Side-chain swaps in a minibinder for the FAS1 domain of fasciclin-like arabinogalactan protein 21

The starting design is a helical, 83-residue minibinder that lays its fourth helix against the FAS1 domain of Arabidopsis thaliana fasciclin-like arabinogalactan protein 21. Every structure and binding verdict here comes from computation, not experiment.

Target: TLFAIEDASFFNTSSLHPLFLKQLLHYHTLPLMLSMDDLLKKPQGTCLPTLLHHKSVQISTVNQESRTAEVNHVRITHPDMFLGDSLVIHGVIGPFSPL

Starting design: MSGKLLKKAIEFVKKIIEENGGKLEFFKSEEEAYARLDELVENGLMSKEIKETLKKVYKKDRKNFSSYFIQIFLLSVILREEQ

Binder helix 4 meets a largely nonpolar surface that includes target Ala4, Phe11, Leu21 and Leu25. Helix 1 covers target Leu16 and Pro18, while helix 3 rests on target Met81 and Phe82. Each candidate makes swaps in the best binder so far, called the template, and is compared with it.

What happens when p.Leu24Ile, in a loop, is paired with p.Tyr68Arg in helix 4?

Prediction: The candidate is far inferior by the score and is dropped. In the template, Leu24 touches target Ala8, Ser9 and Phe11, and Tyr68 lies against target Ala4, Glu6 and Met81. The altered binder cannot be placed reliably. Arginine may suit that partly nonpolar site poorly, but neither swap is tested alone.

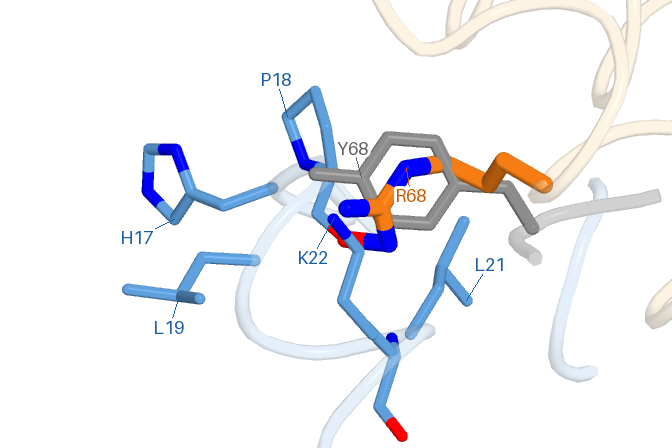
The p.Tyr68Arg site, with the old binder overlaid on the new pose, shows the old side chain in gray, the new in orange, and target Pro18, Leu21 and Lys22 in blue. The close-ups each come from a single predicted structure, whose polar contacts are dashed; only those that persist from model to model count as bonds in the text.

How does p.Ser67Ala in helix 4 fare?

Prediction: Predicted binding is essentially unchanged, and the template stays. Losing the hydroxyl removes a hydrogen bond to the backbone of target Ile5. Alanine still touches target Ala8 and adds Glu6, while binder Tyr68 gains a hydrogen bond to target His78, which may compensate.

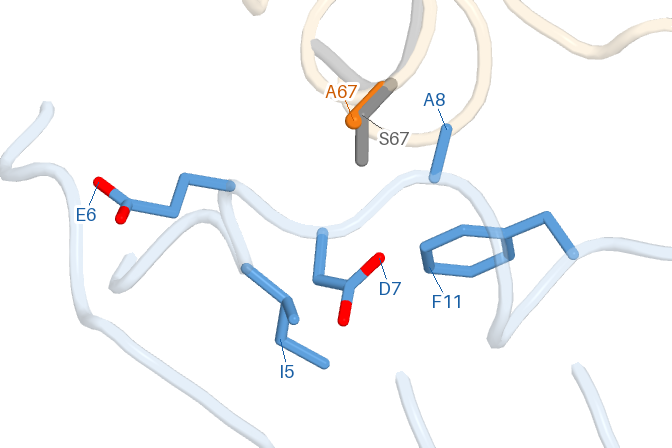
The p.Ser67Ala swap beside target Ile5, Glu6 and Ala8.

What do p.Tyr68Met and p.Ile70Phe do together in helix 4?

Prediction: Predicted binding is slightly reduced, so neither is kept. Methionine retains tyrosine's partners, and the larger phenylalanine reaches beyond target Phe11 to Leu16 and Leu21. Elsewhere, contacts both form and break, with binder Val57 leaving target Met81. The contacts do not clearly explain the small loss.

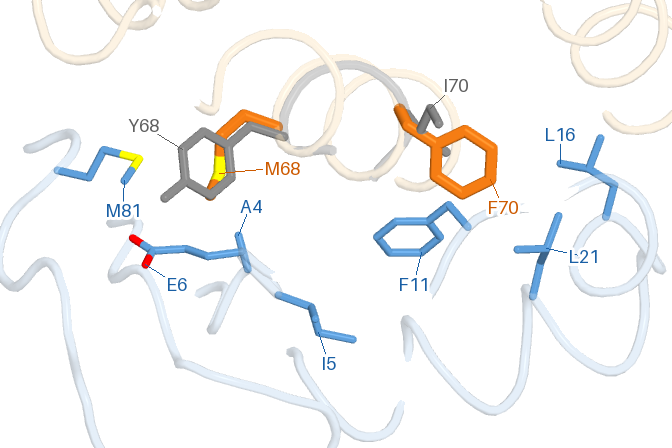
The p.Tyr68Met and p.Ile70Phe swaps among target Ala4, Phe11, Leu21 and Met81.

What is the effect of p.Thr53Val in helix 3?

Prediction: The swap is predicted to be helpful, and this candidate becomes the template. Valine replaces threonine's hydroxyl with a methyl group, keeping contact with target Phe82 and adding Leu87. A wholly nonpolar side chain probably suits these greasy neighbours, although binder Glu49 loses its hydrogen bond to target Ser86.

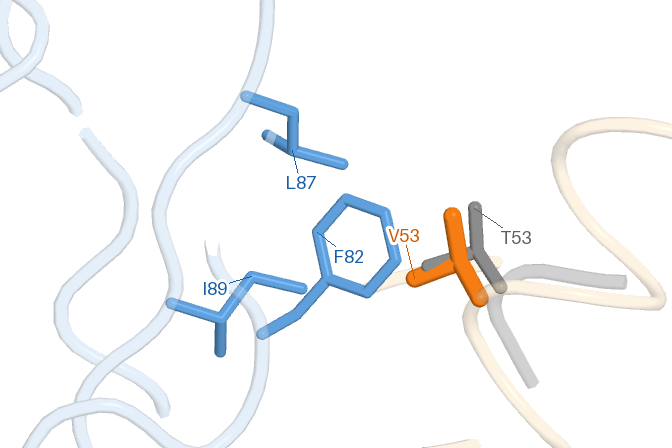
The p.Thr53Val swap with target Phe82, Leu87 and Ile89.

How does reversing a charge in helix 1, with p.Glu18Lys, turn out?

Prediction: It is predicted to be harmless, but is not adopted. Neither glutamate nor lysine makes lasting contact with the target, which may be why the charge matters little.

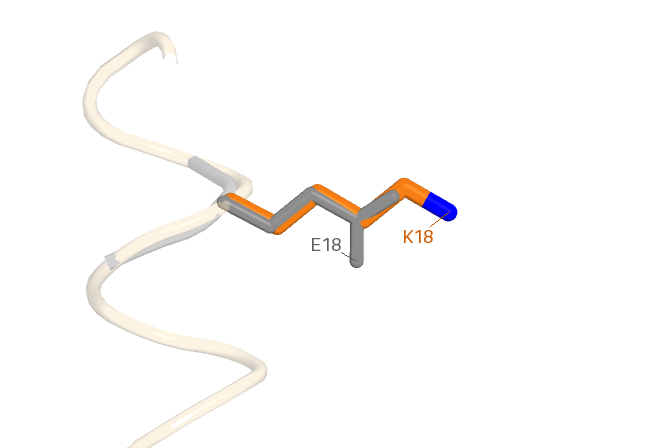
The p.Glu18Lys swap, with no target residue near enough to draw.

What follows from p.Leu24Pro in the loop plus p.Leu40Ala in helix 2?

Prediction: The candidate is about level by the score, and the template stands. Binder Leu24 touches target Ala8, Ser9, Phe11 and Asn12, whereas proline keeps only Phe11. Position 40 stays off the interface. New contacts, including a hydrogen bond from binder Asn64 to the backbone of target Asp7, may offset the losses.

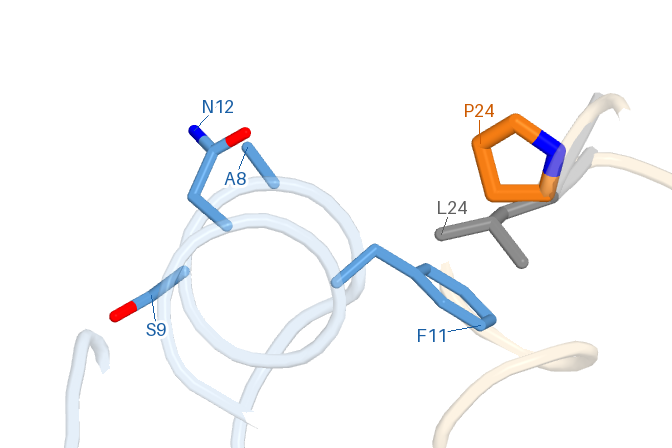
The p.Leu24Pro swap near target Ala8, Ser9, Phe11 and Asn12.

How does the binder respond to p.Lys56Leu in helix 3 with p.Asn64Arg in the following loop?

Prediction: Predicted binding is about the same, and neither swap is retained. Leucine leans on target Phe82 as lysine does. Arginine trades asparagine's hydrogen bond with target Glu6 for a salt bridge and also reaches target His78. The cost of stripping water from the charges may cancel the benefit of pairing them.

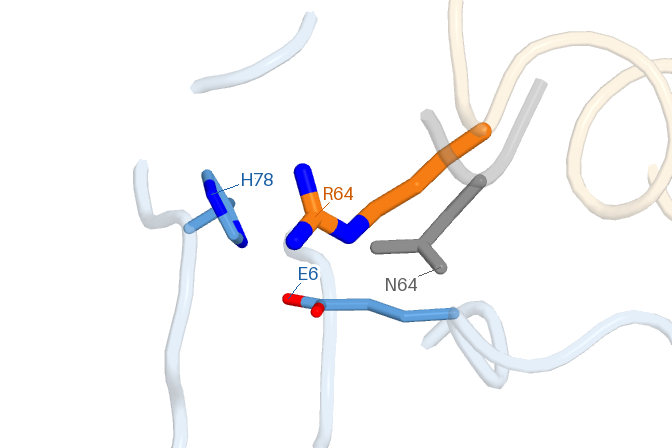
The p.Asn64Arg swap beside target Glu6 and His78.

What comes of two new leucines, p.Ser29Leu in a loop and p.Glu32Leu in helix 2?

Prediction: The pair is predicted to be harmless, though it does not displace the template. Neither original residue engages the target. Binder Leu29 only grazes target Phe11 and Leu32 finds no partner, while binder Leu24 slips off target Ala8, Ser9 and Asn12.

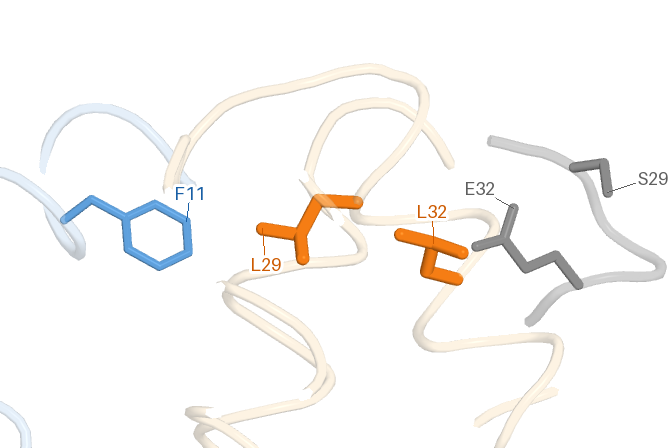
The p.Ser29Leu and p.Glu32Leu swaps with target Phe11, the old binder superimposed on the new pose.

Does the loop swap p.Phe26Leu alter the picture?

Prediction: Predicted binding is effectively unchanged, so Phe26 remains. Neither side chain has a steady target partner, suggesting that the interface does not depend on this ring.

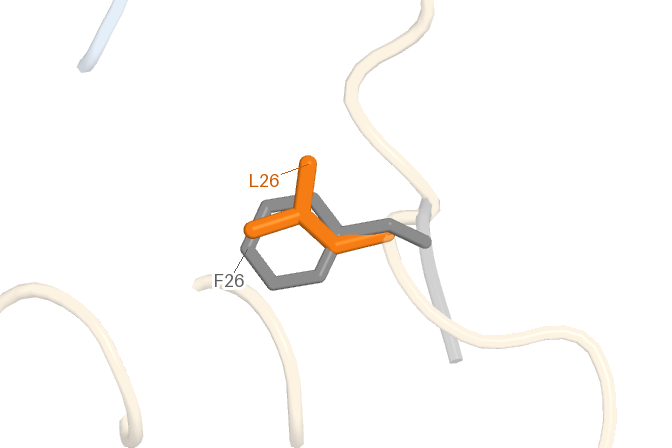
The p.Phe26Leu swap, with no target residue in drawing range.

What results from p.Met1Ser at the N-terminus together with p.Val53Thr in helix 3?

Prediction: The candidate is superior by the score, and both swaps enter the template. Position 1 has no stable target contact before or after, and threonine keeps target Phe82 but gives up Leu87. These contacts do not explain the gain. Serine might outweigh a cost at position 53, but it is not tested alone.

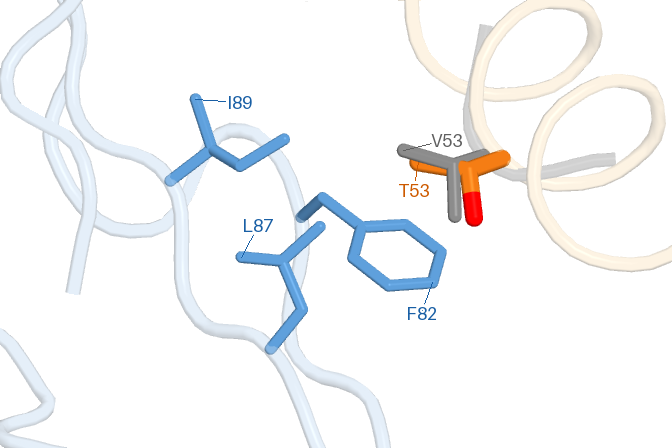
The p.Val53Thr swap facing target Phe82, Leu87 and Ile89.

How does the loop swap p.Ser29Leu perform by itself?

Prediction: It roughly ties by the score and is left out. Neither serine nor leucine holds on to the target here, so the added nonpolar surface apparently goes unused.

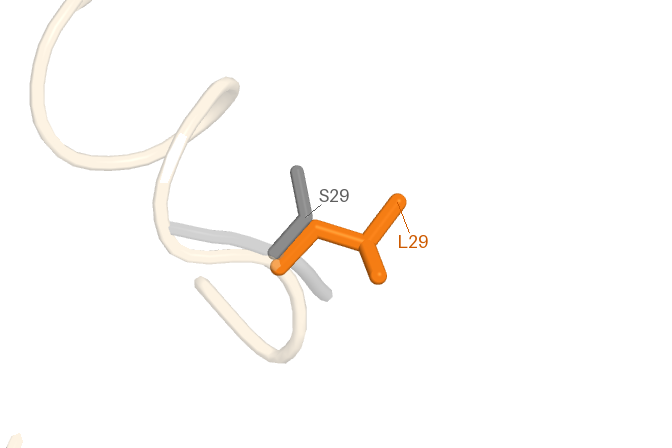
The p.Ser29Leu swap, with no target residue close enough to show.

And what does p.Leu24Pro do alone in its loop?

Prediction: The swap is predicted to be harmful, and Leu24 stays. Proline again keeps target Phe11 while losing Ala8, Ser9 and Asn12, and binder Gln71 also parts from target Phe11. Leucine's reach seems useful, but proline is tolerated alongside p.Leu40Ala in an earlier template, so the penalty may depend on context.

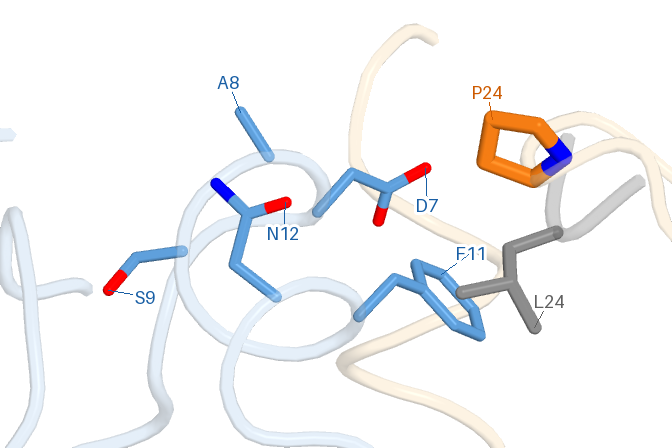
The p.Leu24Pro swap with target Ala8, Ser9, Phe11 and Asn12.

What do two tyrosines bring, p.Lys14Tyr in helix 1 and p.Gln71Tyr in helix 4?

Prediction: Predicted binding is greatly reduced, and both are discarded. In the template, Lys14 touches target Leu16, while Gln71 nestles among target Ala4, Ile5, Phe11 and Leu25 and hydrogen-bonds to the Ile5 backbone. No trustworthy arrangement emerges for the candidate. A bulky ring may not fit glutamine's site, though either swap could be responsible.

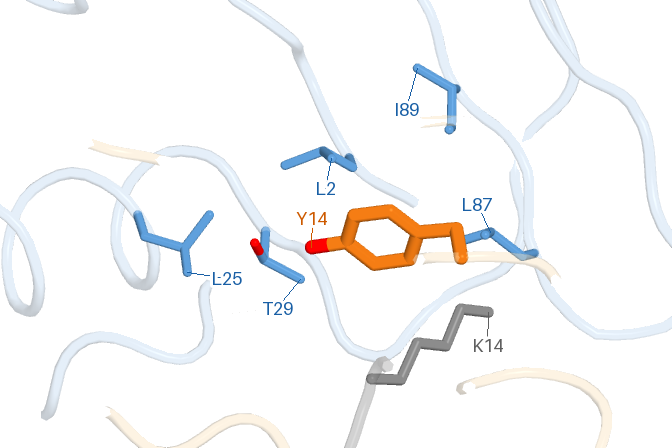
The p.Lys14Tyr swap with target Leu2, Leu25 and Ile89, the old binder overlaid on the new pose.

What happens when p.Glu18Lys in helix 1 joins p.Thr53Val in helix 3?

Prediction: Predicted binding is slightly improved, and both are carried forward. Position 18 still lacks a target partner, while valine regains target Leu87 alongside Phe82. Given the earlier single swaps, valine is the likelier contributor.

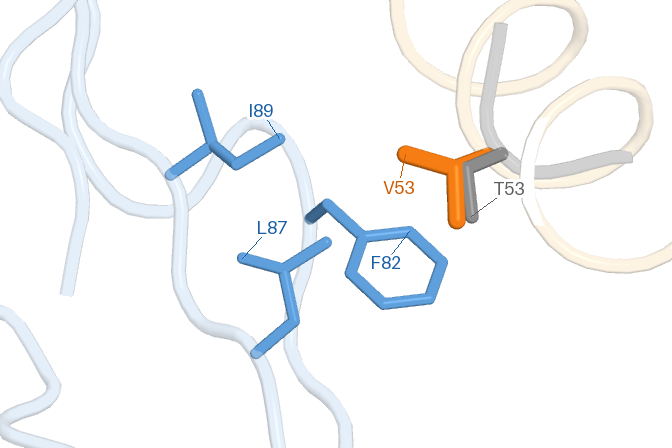
The p.Thr53Val swap next to target Phe82, Leu87 and Ile89.

This candidate is the best overall. It differs from the start by p.Met1Ser, p.Glu18Lys and p.Thr53Val, is far superior to it by the score, and has a confidently predicted interface.

Final design: SSGKLLKKAIEFVKKIIKENGGKLEFFKSEEEAYARLDELVENGLMSKEIKEVLKKVYKKDRKNFSSYFIQIFLLSVILREEQ

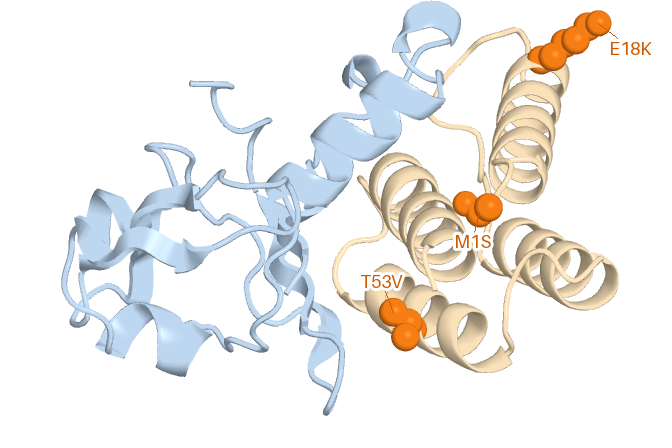
The whole final complex, with the target pale blue, the binder pale orange, and side chains that differ from the start as orange spheres.

For this target, the predictions favor an interface built on binder helix 4. Tyr68 spreads over target Ala4 and Met81, slender Gln71 bonds to the target backbone, and nonpolar Ile70, Ile72, Leu74, Leu75 and Ile78 supply the surrounding packing. Position 67 accepts either serine or alanine. Binder Leu6 and Ile10 add nonpolar contacts from helix 1, though, like much of helix 4, they are never varied.

At the edges, the predictions favor leucine at binder position 24 and lean toward valine at 53, against target Phe82 and Leu87. They show no clear reward for a new salt bridge to target Glu6 or for leucines away from the interface. They caution against proline at 24 and, most strongly, against the paired swaps that put arginine at 68 or tyrosine at 71.